# Substitutions in an antibody Fv against an archaeal SCP2 domain

The site posed a problem of mixed chemistry. Its strands carried two arginines, a lysine and a glutamate, while the surrounding loops and helices offered aspartates, methionines and exposed backbone. A binder covering such a surface has to accommodate both signs of charge and compensate polar groups for the water they lose.

The target was an SCP2 domain-containing protein from unclassified Euryarchaeota: METFVPSPGTTMVQYFTTAFFEELAGRLNGDADWTKKAGNITAKLVLTCADRKQSFLLDIQAGKVSASEVSPDVPADFKFEGNYDAWSTLGRGEKDFQSLVMGGKLRFRGSMPKIMAIMGQMNRITALAQQVPKEF

The starting binder was an antibody Fv: VH: QVQLVQSGAEVKKPGASVKVSCKASGYTFTNYEMHWVRQAPGQGLEWMGYIFTSLDSPKYNEKFKGKATMTSDTSASTAYMELSSLRSDDTAVYYCARWQKFGVGLDYWGQGTTVTVSS VL: DIVMTQSPSTLSASVGDRVTITCKASQSIYEVLAWYQQKPGKAPKLLISDASTLQSGVPSRFSGSGSGTEFTLTISSLQPDDFATYFCQQHYNFRATFGQGTKLEIK

Folding the sequences together gives this model.
Amino acid sequence: METFVPSPGTTMVQYFTTAFFEELAGRLNGDADWTKKAGNITAKLVLTCADRKQSFLLDIQAGKVSASEVSPDVPADFKFEGNYDAWSTLGRGEKDFQSLVMGGKLRFRGSMPKIMAIMGQMNRITALAQQVPKEF
Amino acid sequence: QVQLVQSGAEVKKPGASVKVSCKASGYTFTNYEMHWVRQAPGQGLEWMGYIFTSLDSPKYNEKFKGKATMTSDTSASTAYMELSSLRSDDTAVYYCARWQKFGVGLDYWGQGTTVTVSS
Amino acid sequence: DIVMTQSPSTLSASVGDRVTITCKASQSIYEVLAWYQQKPGKAPKLLISDASTLQSGVPSRFSGSGSGTEFTLTISSLQPDDFATYFCQQHYNFRATFGQGTKLEIK
């Protein structure tokens, strides 16, 4: 009997899956900087990987985050869509949300004034997403 | 100056195909979505779909799936829409229009291309 | 698809009048709505983005309001140049629909 057991405290998930977004949500809920900056935020974000036809909801309720796989048509305040390779540059920390949207790699739908008002909190989501142990 | 210049009017018979071009200038073509909108005589605007050159495939209004094919040539900063198996009810003005980066809406429009399908 | 219903279909008004055109969405689109003006023989022109943001070069007599499912375009003092057809458009799910249009006729 030899069962490989990963080291305690290391969770390897496949990037841009339900498991990844659940791990991200858990990390956000336990993050002091997020809790301090985002406690007043209630918003729904839908993130779509177009070439894999998968979409995920980050549901933020007064700063508390939950994650689920959803239809891309689910109601949400903000929607982002791109191919896996574009999302992967975000996950590796090579690009940020703004540069991917400005460079035409991600599409955005939602209120521009509202998303700009919470850009710091969006950046924190990205920072924690980059820290999740993951495979591409 | 941002400018979208479309190809000229076309008269076609039923069953034929037509390819409308939309040449963009004054901005980085690959950074923006290019949409296609039709307007039949005396009618309102109808969204057909868009192409975003950074993605693998365009997105179509289901009504036009199989009828319209949207492509682009990034080296020429030009978008194309081909309509196949033309029918008389395909007679319309066809517009290309750019989706803006900093808000909701189609901020620049081509002048329109009239396609007339008659026997 | 999200259905956009405009009212009225036709509106007759005099120069100087305040006019209001409404647009209803079949489900919430938050603020992901644009308004366009189209004159005969011309391409549409974007007036309002994000339900209420006035585009550069558009006269300040135009304004937009609303969120969720109900939206309005208001012209505070109608001018002769405002004779046109007006369309709302949503693009909430990366698939657009237009309202059917409102033809504004000057008496």

All structures and binding outcomes described here were computed, and none was measured. Each round made one substitution in the reference, meaning the best design up to that point. Binder residues are marked VH or VL, and numbering runs sequentially along each chain instead of following an antibody scheme.

## Round 1: VL H91->D

For VL H91->D, the prediction was better binding than the starting design. In CDR-L3, the histidine had lain against target R109 and hydrogen-bonded to it through both side chain and backbone. Aspartate kept the backbone bond and formed a salt bridge with the arginine. Giving this positive group a negative partner, in place of a mostly neutral ring, probably explained the gain. The variant became the reference.

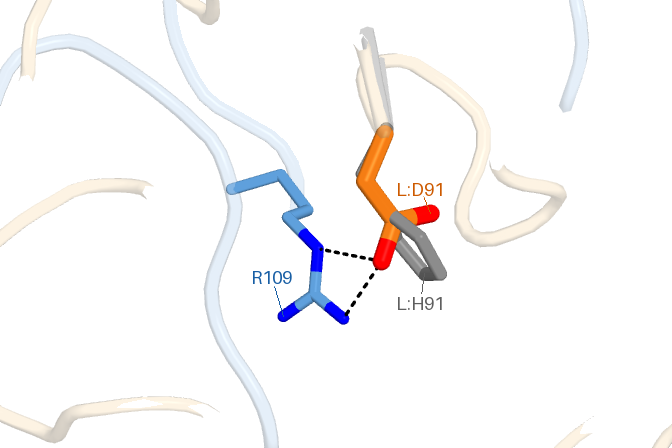
VL H91->D beside target R109, with the old side chain in gray, the new one in orange and the target in blue. Only one of the repeated predictions is pictured each time, with dashes for its possible hydrogen bonds; only those that persist from model to model count as bonds in the text.

## Round 2: VH L55->D

The VH L55->D variant was predicted to associate with the target more readily than the reference. Leucine at this CDR-H2 position had only grazed target N83, whereas aspartate hydrogen-bonded to it. Elsewhere, VH K101 lost its packing against target V101. The benefit may have come from placing a polar side chain where a hydrophobic one had found little to cover, and did not necessarily depend on the new bond. The substitution was carried forward.

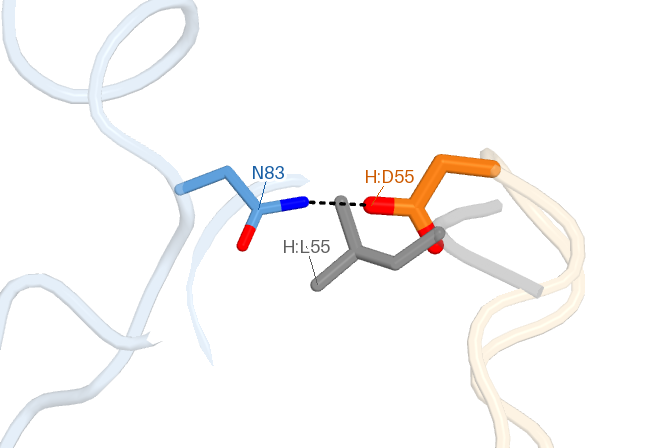
VH L55->D beside target N83.

## Round 3: VH F52->Y

With VH F52->Y, the modelled interaction kept about the strength of the reference. The CDR-H2 phenylalanine had spread across target G104, K105, L106 and R107. Tyrosine rested on R107 alone, and VH Y50 stopped packing against that arginine. The narrower footprint had no evident cost, which suggested that the lost contacts contributed little. Phenylalanine was retained.

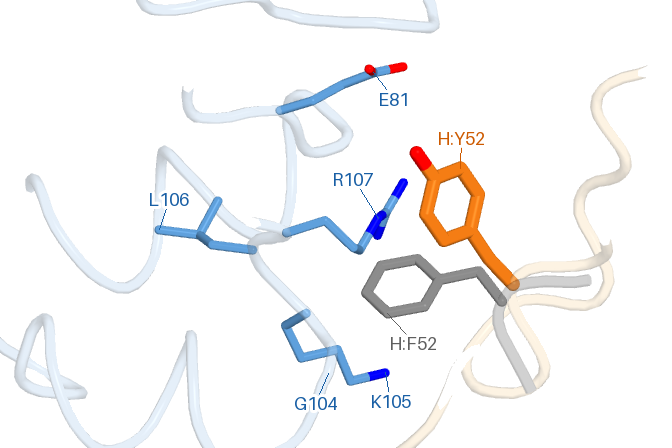
VH F52->Y with target E81, G104, K105, L106 and R107.

## Round 4: VL Y30->W

Assessed for binding to the target, the VL Y30->W variant was predicted to bind about as strongly as the reference. Tyrosine in CDR-L1 had covered A76 and D77 in a target loop. The larger indole also reached target P75 and hydrogen-bonded to D77. These additions brought no clear benefit, perhaps because a bond to a surface aspartate largely replaces one with water. The reference was unchanged.

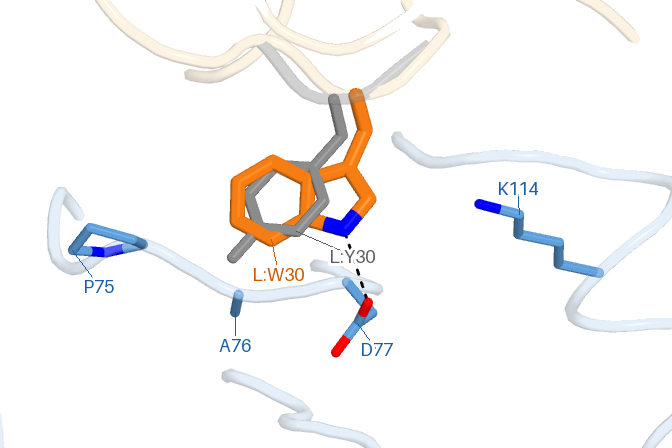
VL Y30->W with target P75, A76, D77 and K114.

## Round 5: VH K59->Y

Carrying VH K59->Y, the Fv was expected to be a far weaker binder than the reference. The CDR-H2 lysine had formed a salt bridge with target E81, but tyrosine merely brushed target A50, E81 and N83. VH N31 also lost contact with target G103, and VL N93 with target D73 and K79. Removal of the charge pair was the likeliest cause, possibly compounded by a bulky ring disturbing the wider interface. Lysine was kept.

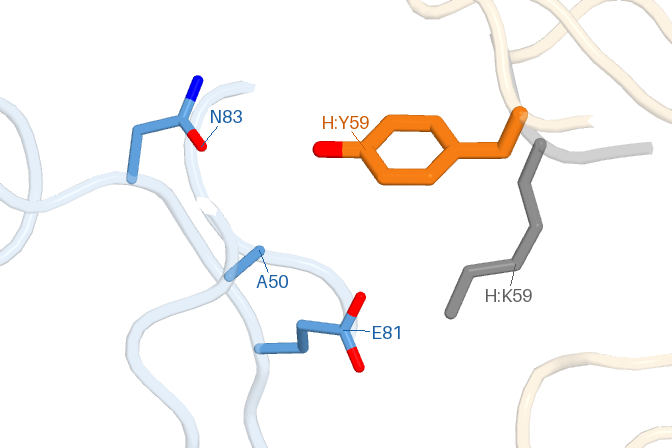
VH K59->Y with target A50, E81 and N83.

## Round 6: VL Y92->N

The computed verdict on VL Y92->N was no appreciable difference from the reference. Both residues at this CDR-L3 position hydrogen-bonded to the backbone of target A76, while packing against target K79 gave way to a hydrogen bond from the binder's backbone. VL Y30 gained contact with target P75, and VL N93 lost its hold on target D73 and K79. These changes may have offset one another. The substitution was not adopted.

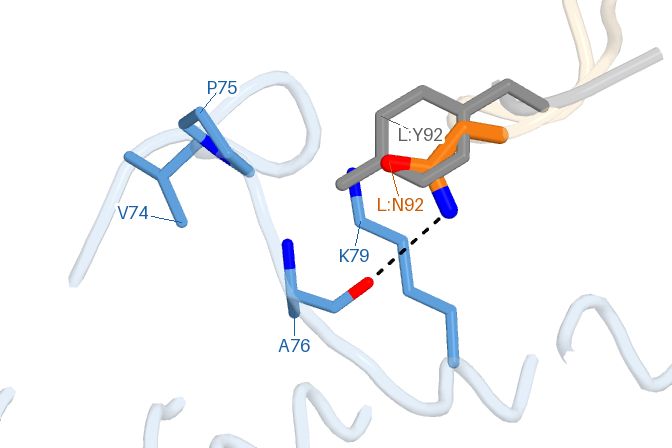
VL Y92->N with target V74, P75, A76 and K79.

## Round 7: VH F52->L

The VH F52->L variant was modelled as associating about as readily as the reference. Like tyrosine earlier, leucine stayed against target R107 and gave up G104, K105 and L106. An aromatic ring therefore seemed dispensable here, since an aliphatic side chain could also lie along the arginine. Phenylalanine again remained in place.

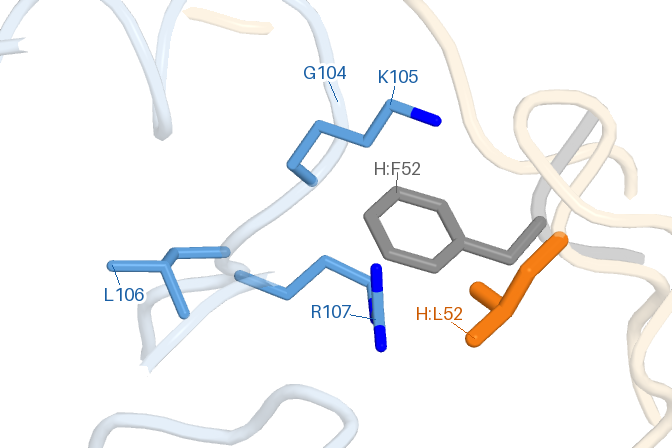
VH F52->L with target G104, K105, L106 and R107.

## Round 8: VH S54->P

The predicted interaction of the VH S54->P variant roughly matched the reference in strength. Serine in CDR-H2 had hydrogen-bonded to the backbone of target G104 and touched K105. Proline, which has no hydrogen-bond donor, kept only the K105 contact. VH F52 lost contact with target G104, while VH K101 gained a bond to the backbone of target M102. The serine's bond thus appeared minor or replaceable, and the reference stood.

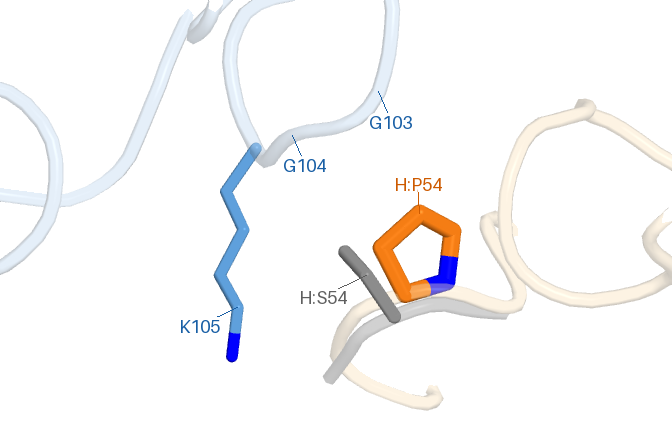
VH S54->P with target G103, G104 and K105.

## Round 9: VH W99->F

When binding was computed for VH W99->F, the variant bound more strongly than the reference. Both rings at this CDR-H3 position lay against target R109, and the only added contact was between VL Y30 and target P75. The contacts did not clearly explain the improvement, although the smaller ring may have fitted more easily beside an arginine also engaged by VH E33 and VL D91. This variant became the reference.

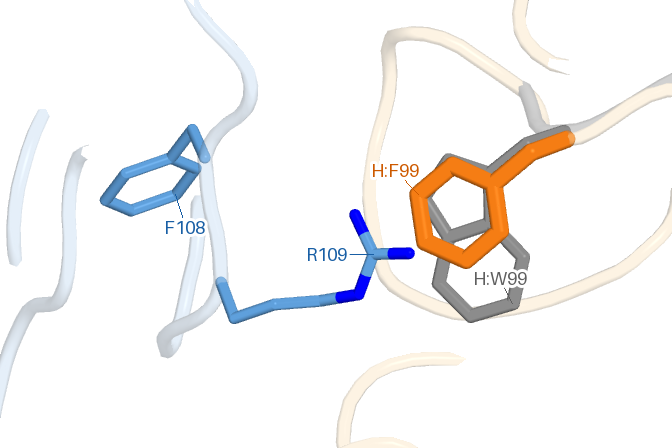
VH W99->F with target F108 and R109.

## Round 10: VH F99->R

With VH F99->R, the Fv was predicted to be a weaker binder than the reference. Arginine still lay against target R109, but brought a positive charge close to it. VL Y30 lost contact with target P75, VL N93 with target D73, and VL D50 with the backbone of target M112. Charge repulsion, which neither aromatic residue would have caused, was a plausible reason for the decline. Phenylalanine was kept.

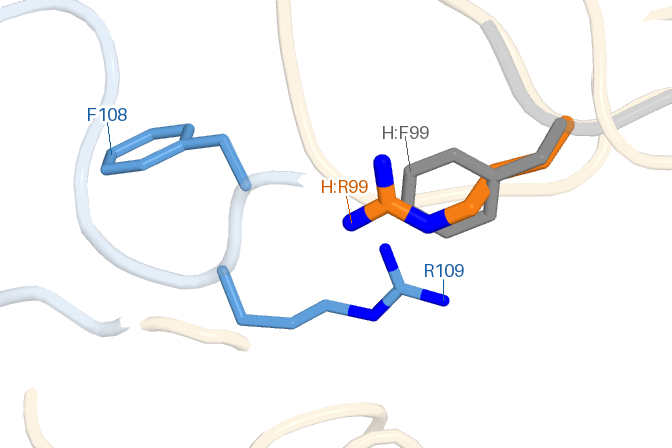
VH F99->R with target F108 and R109.

## Round 11: VH D55->K

For VH D55->K, the prediction was little or no change from the reference. The hydrogen bond to target N83 disappeared, and lysine made only glancing contact with target D85. Tolerance of a charge reversal argued that neither that bond nor the negative charge was essential. Together with round 2, it suggested a general preference for a polar residue over leucine. Aspartate stayed.

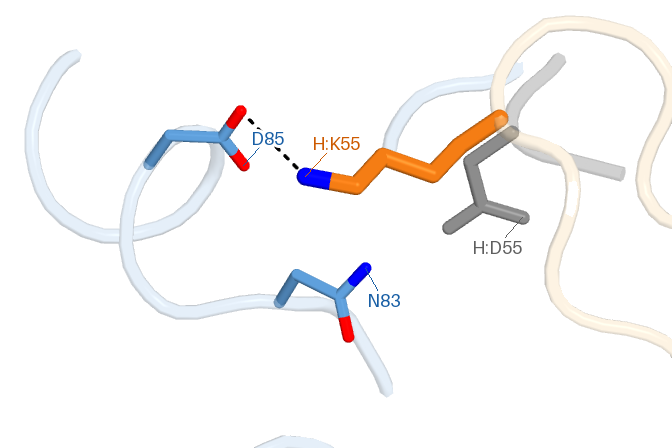
VH D55->K with target N83 and D85.

## Round 12: VH K59->N

The VH K59->N variant was expected to associate less readily than the reference. The short, neutral asparagine lost the salt bridge to target E81 and found no lasting partner. VL Y30 also lost a bond to the backbone of target A76, and VL N93 its contact with target D73. Because a small and a large neutral replacement had both fared worse, the missing charge pair was the likely common cause. Lysine was retained.

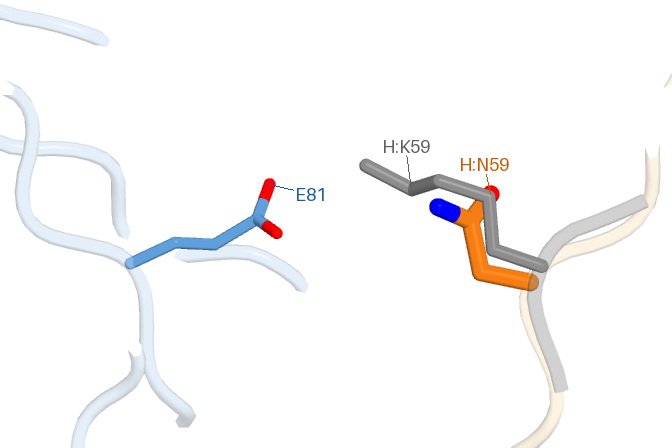
VH K59->N beside target E81.

## Round 13: VH E33->M

The modelled interaction of the VH E33->M variant lost a great deal of strength against the reference. Methionine preserved the CDR-H1 glutamate's packing against target R107, but could not replace its salt bridge to R109.

Other contacts rearranged as well. VH Y50 and VH S57 gained hydrogen bonds to target E81 and N83, respectively, and VH K65 approached the like-charged target K53. Contacts were lost between VH F52 and target G104, VH K101 and target V101, and VL Y30 and target P75. The new bonds apparently could not make up for the missing charge pair and the accompanying shifts, and glutamate was kept.

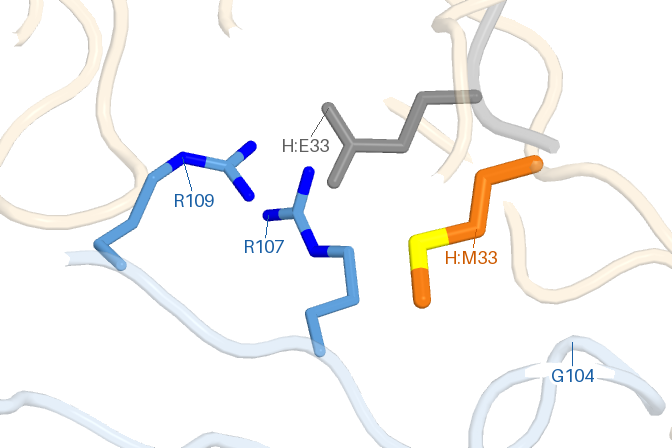
VH E33->M with target G104, R107 and R109.

## Round 14: VH G103->P

Carrying VH G103->P, the Fv was a weaker predicted binder than the reference. Glycine in CDR-H3 had scarcely reached target M112, whereas proline packed against it. VH K101 gained a bond to the backbone of target M102, and VH F102 met target V101 and F108. However, VH Y50 lost its hydrogen bond to target R107, and VL D50 and VL N93 lost contact with target P113 and D73, respectively. Proline's restricted backbone may have reshaped the loop at the expense of the wider fit. The substitution was discarded.

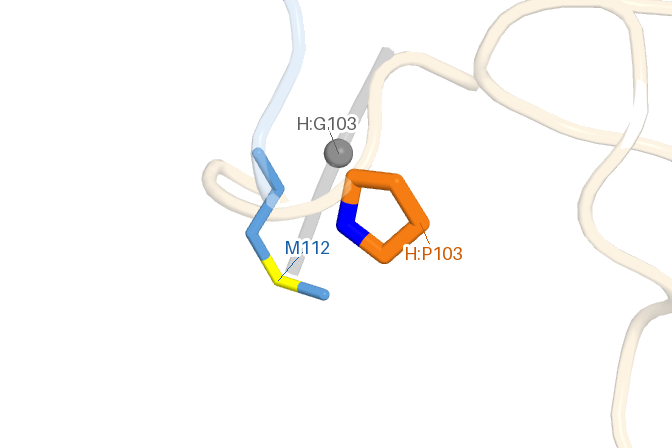
VH G103->P beside target M112.

## The resulting design

The best design was the reference set in round 9, which combined VL H91->D/VH L55->D/VH W99->F. It was predicted to bind far better than the starting Fv, and its interface was modelled with confidence.

Its sequence was: VH: QVQLVQSGAEVKKPGASVKVSCKASGYTFTNYEMHWVRQAPGQGLEWMGYIFTSDDSPKYNEKFKGKATMTSDTSASTAYMELSSLRSDDTAVYYCARFQKFGVGLDYWGQGTTVTVSS VL: DIVMTQSPSTLSASVGDRVTITCKASQSIYEVLAWYQQKPGKAPKLLISDASTLQSGVPSRFSGSGSGTEFTLTISSLQPDDFATYFCQQDYNFRATFGQGTKLEIK

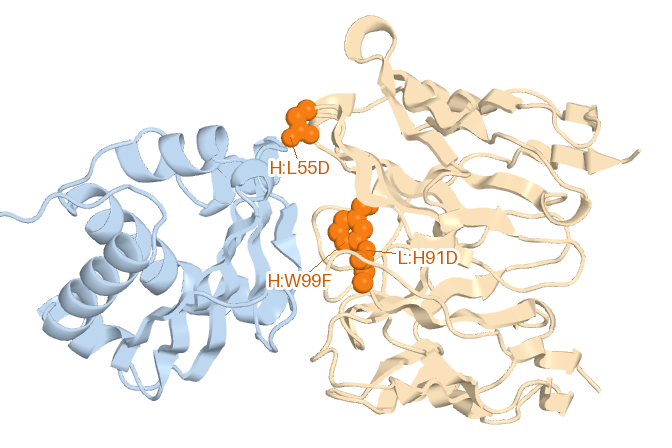
The whole final complex, with the target in pale blue, the binder in pale orange and the side chains of VL H91->D/VH L55->D/VH W99->F as orange spheres.

## What the target wants from a binder

The predictions favored charge pairing with the target's strands. Target R109 was best served by acidic side chains at VH 33 and VL 91, together with a neutral ring at VH 99, where phenylalanine outranked tryptophan. Target E81 called for a positive partner, supplied by VH K59. VH Y50 against target R107 and VL F94 across the strands also belonged to the modelled interface, but neither was varied.

Other positions were more permissive. VH 55 suited a polar residue of either charge, and VH 52 accepted aromatic or aliphatic packing against target R107. VH 54, VL 30 and VL 92 each tolerated the one alternative tried.

The predictions disfavored neutral replacements for VH E33 or VH K59, a positive charge at VH 99, and proline in place of VH G103. Added contacts alone were a poor guide to predicted binding, and preserving the salt bridges to target R109 and E81 was a more dependable one.